Edits to a minibinder against a Micromonosporaceae DUF1795 domain-containing protein

The starting design was a helical minibinder of 76 residues, modelled with its third helix lying against a DUF1795 domain-containing protein from Micromonosporaceae.

Target sequence: MCKRTDLRPLAELSLTVARTDPKPPLGQPGAACLFEMRTKDGHEANLRVEAATPASEQEARLLYRATAQVTVMTPAGVITGVGDEAEAYTRRSEPGFKYAEYMVRARTGNLVMKVWLAVGGASYAATETLAPKALTLLKATQAAVPTV

Starting binder sequence: MNLEEIKEFLEEVVEELKKNPPDDEEVKELKKLIKIVVAIRDSDPDHPLDIIDEIQELLKELMLIIMRVEEKKKKN

Here is the predicted structure of the unmutated complex.
């Protein structure tokens, strides 16, 4: 996942990758990458791209639902036209700087995708800035994953 | 108990439940554990963000184990 993720959708954010962590999804076949990044001003930014491929669509539906049960993020709406089902989530926090998070999750058959994009700064990054980038990354990554 | 210790504990619980699926009483206790860990995770504003992501993945796995047990009971 770390080598196959195209970061060009993030170019206007001027993010520099400091570390990558190719940790796969727990308990599922698949791949993931955590990109630890810095903004131009030295604030923390993070991207996690995840693809999980449970053995069946039923298992994928359970995995998709399970994530919603344990997230701290606020539901930000259903997304139509992306996979069989997709939802967005947001969060804003202040761990010593303004931290804006956007997550999109999608299920297509037995494929469950997640893109989590978080950007730190002196002010909260706008959802209108983060959302299109996260969606572009999710769609690009979904197209690269083999289907059953 | 700090977040790193919580992570290590959850790792042990997940590994055990993969070998020995929970019974109905254990499902009730796991749901309580999930609520407690969510509350602790959400109460620390200065925690390392990577450890939070790891804890969230472990909670997801626990919830999935619970849901599998509950789905089997509905079919019986």
């Amino acid at each position: 996942m770390c080598k196959r993720t195209d970061l060009r959708p993030l170019a206007e954010l001027s993010l520099t990758v400091a570390r990558t962590d190719p940790k796969p999804p727990l308990g599922q076949p698949g791949a993931a990458c955590l990109f630890e990044m810095r903004t131009k001003d030295g604030h923390e930014a993070n991207l996690r791209v995840e693809a999980a491929t449970p053995a069946s669509e039923q298992e994928a539906r359970l995995l998709y639902r399970a994530t919603a049960q344990v997230t701290v993020m606020t539901p930000a709406g259903v997304i139509t036209g992306v996979g069989d089902e997709a939802e967005a989530y947001t969060r804003r926090s202040e761990p010593g700087f303004k931290y804006a998070e956007y997550m999109v999750r999608a299920r297509t058959g037995n494929l469950v995708m997640k893109v989590w994009l978080a950007v730190g700064g002196a002010s909260y990054a706008a959802t209108e800035t983060l959302a299109p980038k996260a969606l572009t990354l999710l769609k690009a990554t979904q197209a690269a994953v083999p289907t059953v | 108990m700090n977040l790193e210790e919580i992570k290590e504990f959850l790792e042990e619980v997940v590994e055990e439940l993969k070998k020995n699926p929970p019974d109905d009483e254990e499902v009730k206790e796991l749901k309580k554990l999930i609520k407690i860990v969510v509350a602790i995770r959400d109460s620390d504003p200065d925690h390392p963000l990577d450890i939070i992501d790891e804890i969230q993945e472990l909670l997801k796995e626990l919830m999935l184990i619970i849901m599998r047990v509950e789905e089997k009971k509905k079919k019986n």

Binder residues Asp53, Glu54 and Glu57 paired with target Arg48, Lys23 and Lys114, while binder Leu59, Met63, Leu64 and Met67 covered the target's surface from Leu62 to Val70. All structures and outcomes here were computed, and statements about binding are predictions with no affinity measurements behind them. Each variant was compared with the template, meaning the best design up to that point.

Changing Glu57 to Leu in the binder's third helix was disfavored by the calculation. The glutamate had touched target Leu26 and formed a salt bridge with target Lys114, despite the nearby acid of target Glu50. With leucine, no reliable binding pose emerged, suggesting that this charged patch needs a polar side chain.

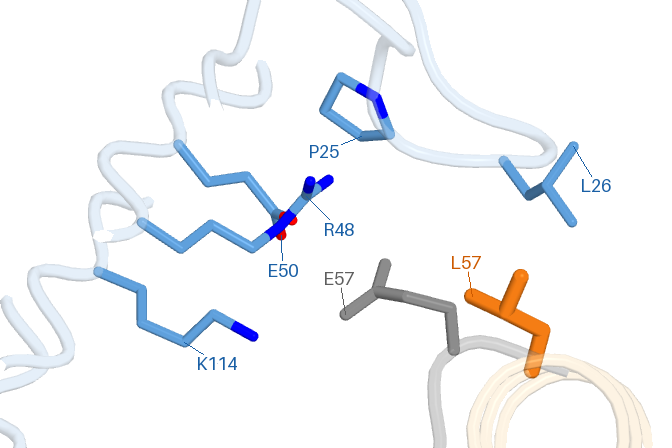
Glu57 to Leu near target Leu26, Arg48, Glu50 and Lys114, with the old side chain gray, the new one orange and target residues blue. Throughout, dashed lines are the polar contacts of just the one model drawn; the text goes by what most predictions agree on, which may be fewer bonds.

Glu61 to Val, a turn further along the helix, made no appreciable difference. Glutamate had only grazed target Leu26 and Gly27, whereas valine rested against Leu26. Elsewhere, binder Asp42 lost contact with target Val72. The template was kept.

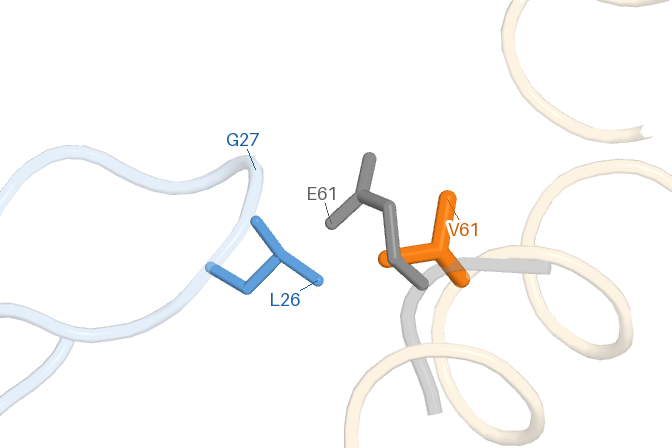
Glu61 to Val beside target Leu26 and Gly27.

The calculation was similarly indifferent to Lys60 to Met. The lysine's salt bridge with target Glu50 and contact with target Leu63 gave way to methionine packing against target Ala66, Thr67 and Val70, and binder Asp42 paired with target Arg91. The gains and losses may have balanced.

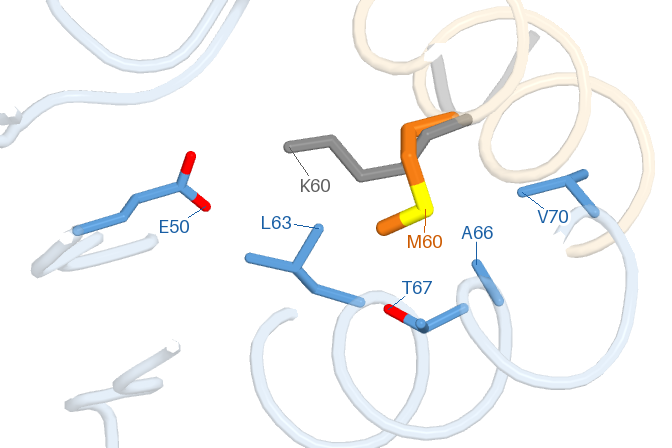
Lys60 to Met among target Glu50, Leu63, Ala66, Thr67 and Val70.

Ile34 to Met, in the second helix, was also neutral. Both side chains only brushed target Val70, consistent with a peripheral position. Binder Gln56 gained a hydrogen bond to the backbone of that valine, while binder Asp42 moved off target Val72.

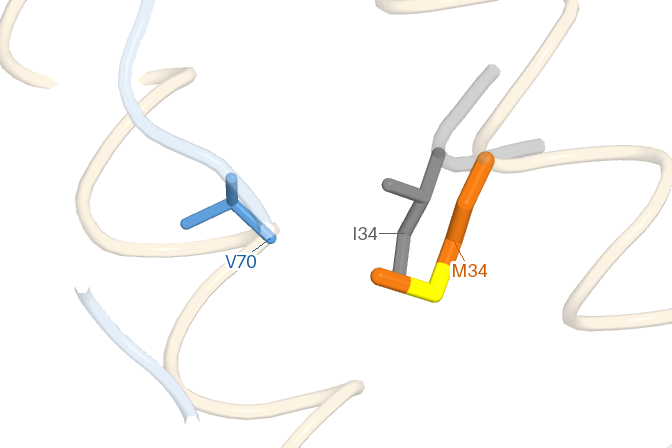
Ile34 to Met near target Val70.

Leu58 to Val together with Glu61 to Arg was disfavored. In the template, Leu58 lay against target Leu26, with Glu61 at the edge of the same loop. The variant could not be placed on the target with confidence. A shorter hydrophobic side chain or a reversed charge could have been responsible, but the two were not separated.

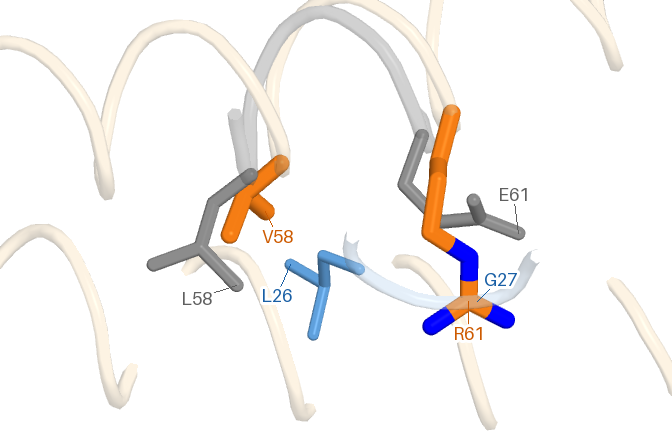
Leu58 to Val and Glu61 to Arg beside target Leu26 and Gly27.

Replacing Leu59 with Tyr was disfavored as well. Leucine had made a nonpolar contact with target Val70, and the tyrosine variant gave no dependable pose. The larger, rigid ring may not have fitted the space available.

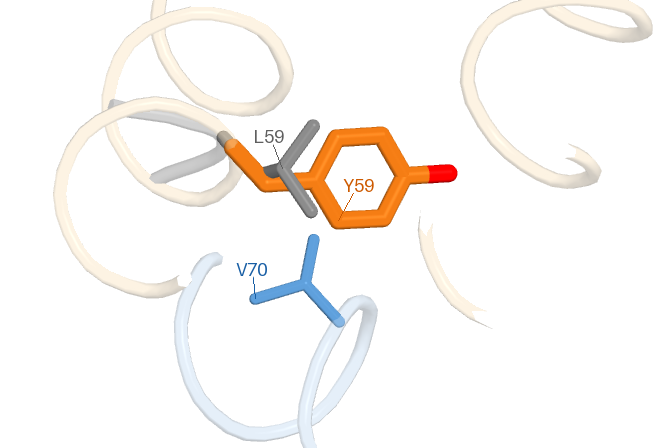
Leu59 to Tyr next to target Val70.

The calculation disfavored Met67 to His. Methionine had lain along target Arg65 and Ala66, whereas histidine left the binder's placement uncertain. A flexible, nonpolar chain probably follows this helical surface better than a short polar ring.

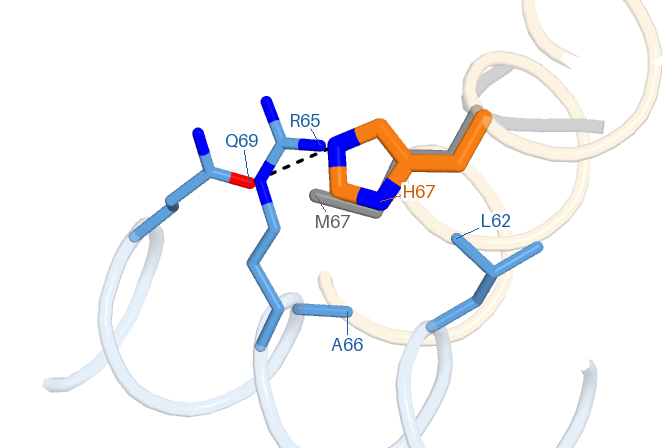
Met67 to His near target Leu62, Arg65, Ala66 and Gln69.

Leu58 to Ile was neither favored nor disfavored. Isoleucine preserved the contact with target Leu26, as might be expected for a hydrophobic residue of the same size. The salt bridge between binder Asp42 and target Arg91 appeared again, without evident benefit.

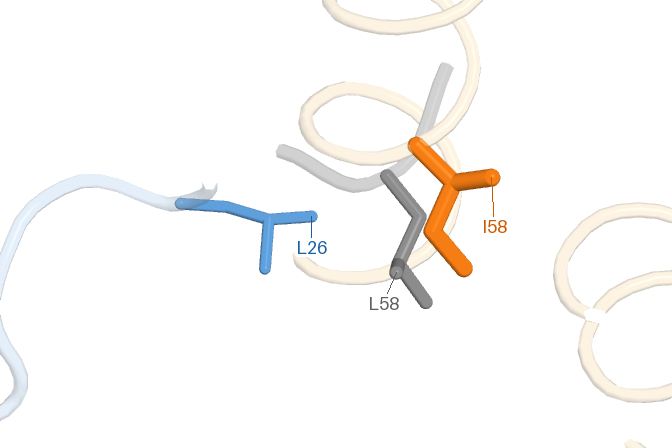
Leu58 to Ile against target Leu26.

Met63 to Tyr was disfavored by the calculation. The methionine had nestled among target Ala66, Gln69 and Val70, and no trustworthy pose was obtained with tyrosine. As at position 59, an aromatic ring may have been too bulky so close to the target helix.

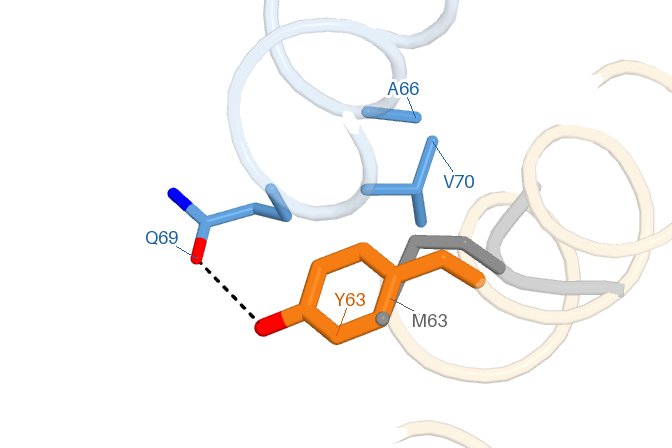
Met63 to Tyr near target Ala66, Gln69 and Val70.

Combining Glu57 to Asp with Glu61 to Tyr left the outcome essentially unchanged. The shorter acid lost the salt bridge with target Lys114 but hydrogen bonded to the backbone of target Leu26, still touching that residue and still close to target Glu50. Tyrosine lay against target Leu26 and Gly27. The Lys114 pairing thus seemed replaceable, and the starting design remained the template.

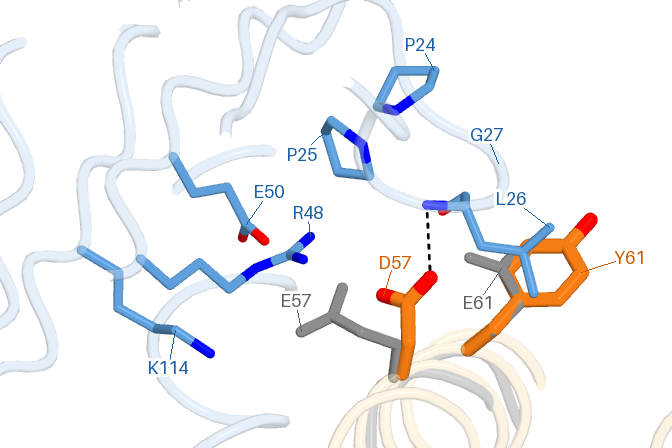
Glu57 to Asp and Glu61 to Tyr with target Pro24 to Gly27, Arg48, Glu50 and Lys114.

Glu61 to Leu was a neutral edit. Leucine made fuller contact with target Leu26 than glutamate had, while binder Lys60 came near the like charge of target Lys114. As with valine, extra nonpolar contact from position 61 brought no predicted gain.

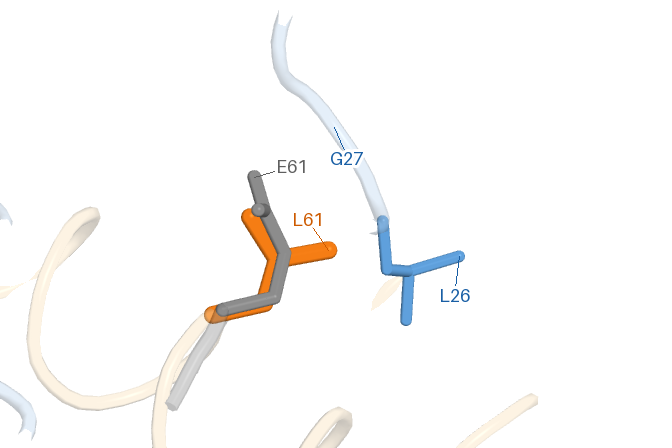
Glu61 to Leu beside target Leu26 and Gly27.

Leu49 to Val together with Glu57 to Asp was strongly favored, and both edits entered the template. At the start of the third helix, leucine had touched target Tyr99, whereas valine sat against Glu36, Asn46 and Trp116 on the target's strands. Asp57 again exchanged the Lys114 salt bridge for a hydrogen bond to the target's Leu26 backbone. In the binder's loop, His47 gained a hydrogen bond to target Glu44, and Asp42 left target Val72 for target Arg91, which Arg41 also approached. The smaller valine may have let this end settle closer. Asp57 had appeared before in a neutral pair, which hints at a role for valine, but neither edit was tested alone.

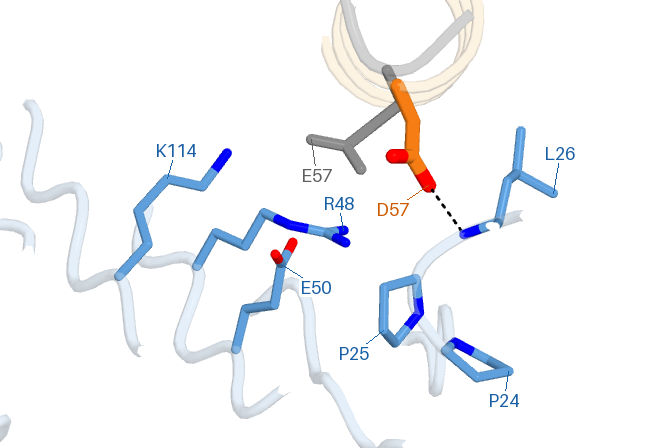
Glu57 to Asp with target Pro24 to Leu26, Arg48, Glu50 and Lys114.

On this template, Asp50 to Glu was disfavored. Aspartate had formed a salt bridge with target Arg19. The longer glutamate paired with target Lys23 instead and lay near the target's acidic Asp21 and Glu36. Among such mixed charges, the reach of the side chain seemed to matter as well as its sign.

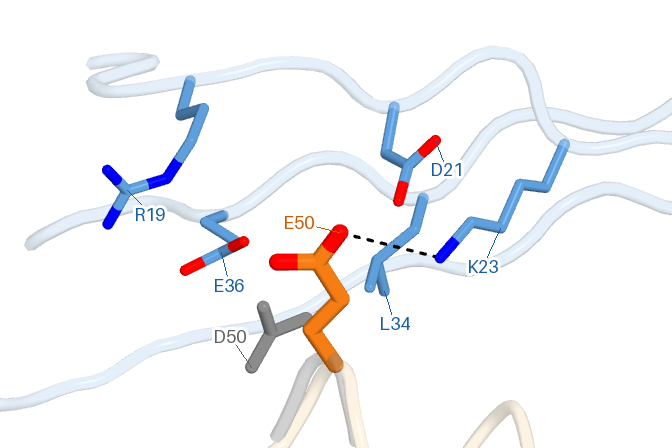
Asp50 to Glu among target Arg19, Asp21, Lys23, Leu34 and Glu36.

The calculation disfavored Val49 to Tyr combined with Lys60 to Leu. Tyrosine kept contact with target Trp116 but traded target Glu36 and Asn46 for Leu34. Lys60, which in this template hydrogen bonded to the target's Leu26 backbone and touched target Leu63, gave way to a leucine lying against target Ala66, Thr67 and Val70. The binder's loop rearranged, and His47 lost its bond to target Glu44. Bulk at position 49 could explain that shift, although the edits were not separated.

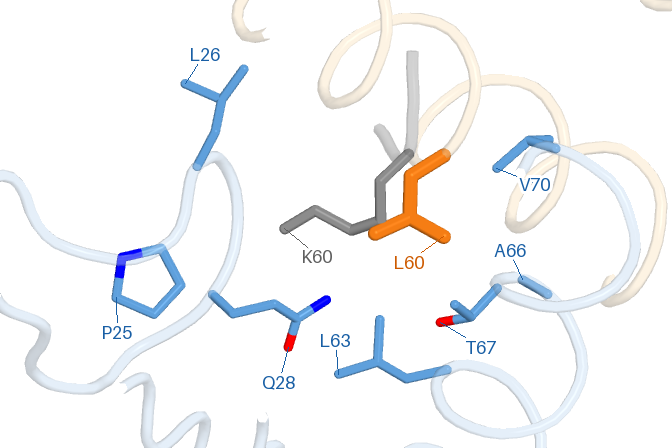
Lys60 to Leu near target Pro25, Leu26, Gln28, Leu63, Ala66, Thr67 and Val70.

Leu64 to Phe was favored by the calculation and was carried forward. Leucine had touched target Leu62, Leu63 and Ala66, and phenylalanine retained the leucines but not the alanine. The contacts alone did not explain the gain, though a broad ring may cover these hydrophobic side chains more fully.

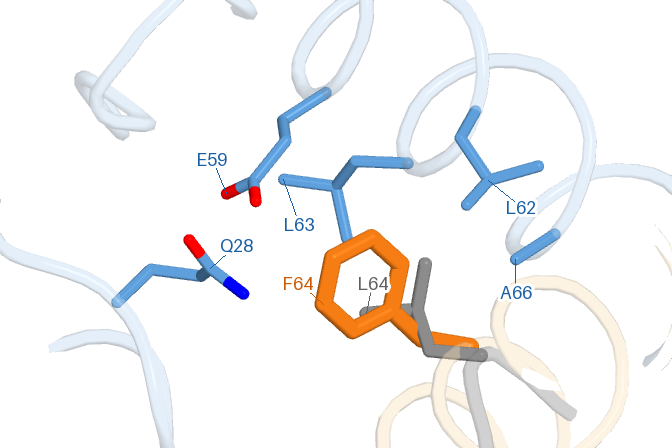
Leu64 to Phe near target Gln28, Glu59, Leu62, Leu63 and Ala66.

Val49 to Lys was strongly disfavored. Lysine formed a salt bridge with target Glu44 and touched target Tyr99 and Trp116, but gave up the valine's contacts with target Glu36 and Asn46. Binder His47 lost its hydrogen bond to Glu44, and binder Asp42 its pairing with target Arg91. Like leucine and tyrosine, lysine is larger than valine and may have kept this end of the binder from seating closely.

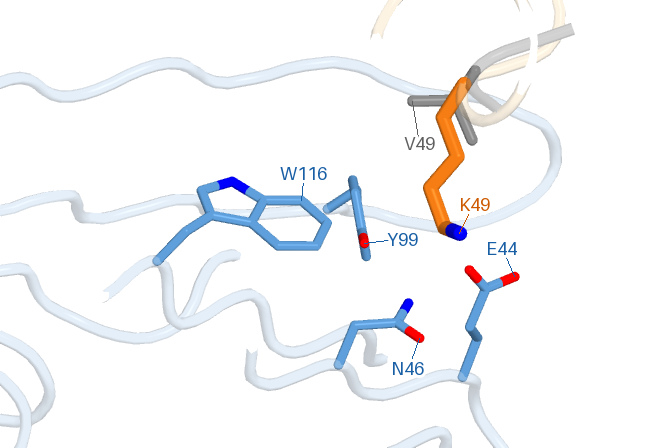
Val49 to Lys near target Glu44, Asn46, Tyr99 and Trp116, with the old binder laid onto the new pose.

The calculation strongly favored Lys60 to Glu, which joined the template. Lysine had hydrogen bonded to the target's Leu26 backbone and touched target Leu63 and Thr67. Glutamate formed salt bridges with target Arg105 and Lys114, hydrogen bonded to Thr67 and lay against Thr67 and Val70. Binder Lys18 took up a hydrogen bond to the Leu26 backbone, while binder Asp57 lost its own. Pairing with the basic residues, which lysine, methionine and leucine could not offer, probably outweighed the closeness of target Glu50.

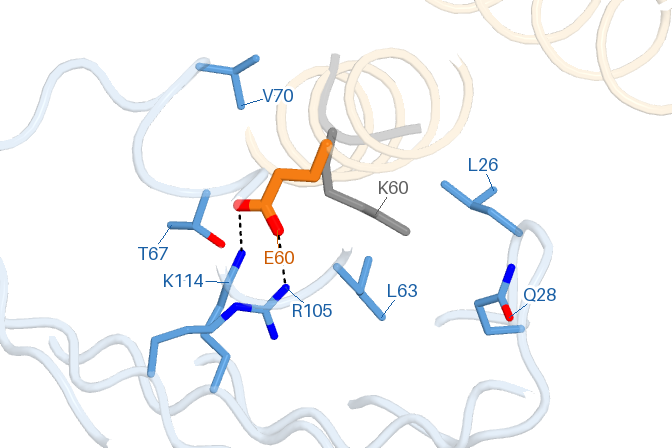
Lys60 to Glu among target Leu26, Gln28, Leu63, Thr67, Val70, Arg105 and Lys114.

The best design overall carried Leu49 to Val, Glu57 to Asp, Lys60 to Glu and Leu64 to Phe. It was strongly favored over the starting design, and its interface was predicted with confidence.

Final binder sequence: MNLEEIKEFLEEVVEELKKNPPDDEEVKELKKLIKIVVAIRDSDPDHPVDIIDEIQDLLEELMFIIMRVEEKKKKN

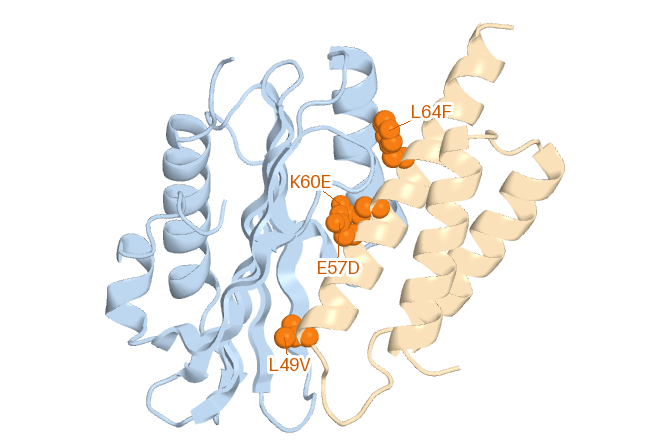
The final complex, with the target pale blue, the binder pale orange and side chains that differ from the start as orange spheres.

For this target, the predictions favored a helix with an acidic stretch followed by a largely hydrophobic one. In the best model, binder Asp50 paired with target Arg19 and Lys23, Glu54 with Lys23, Asp53 and Asp57 with Arg48, and Glu60 with Arg105 and Lys114. Glutamate at position 60 gave the largest gain traceable to a single edit, while position 50 preferred the shorter aspartate. Ahead of these acids, a compact valine at position 49 suited the site beside target Trp116, with binder His47 reaching target Glu44.

On the hydrophobic side, the predictions favored leucine or isoleucine at binder position 58 against target Leu26, leucine at 59 and methionines at 63 and 67 along target Arg65 to Val70, and phenylalanine at 64 over target Leu62 and Leu63. Nonpolar replacements at 34 and 61 offered no computed advantage. The predictions argued against long or bulky residues at 49, leucine in place of the acid at 57, tyrosine at 59 or 63, and histidine at 67.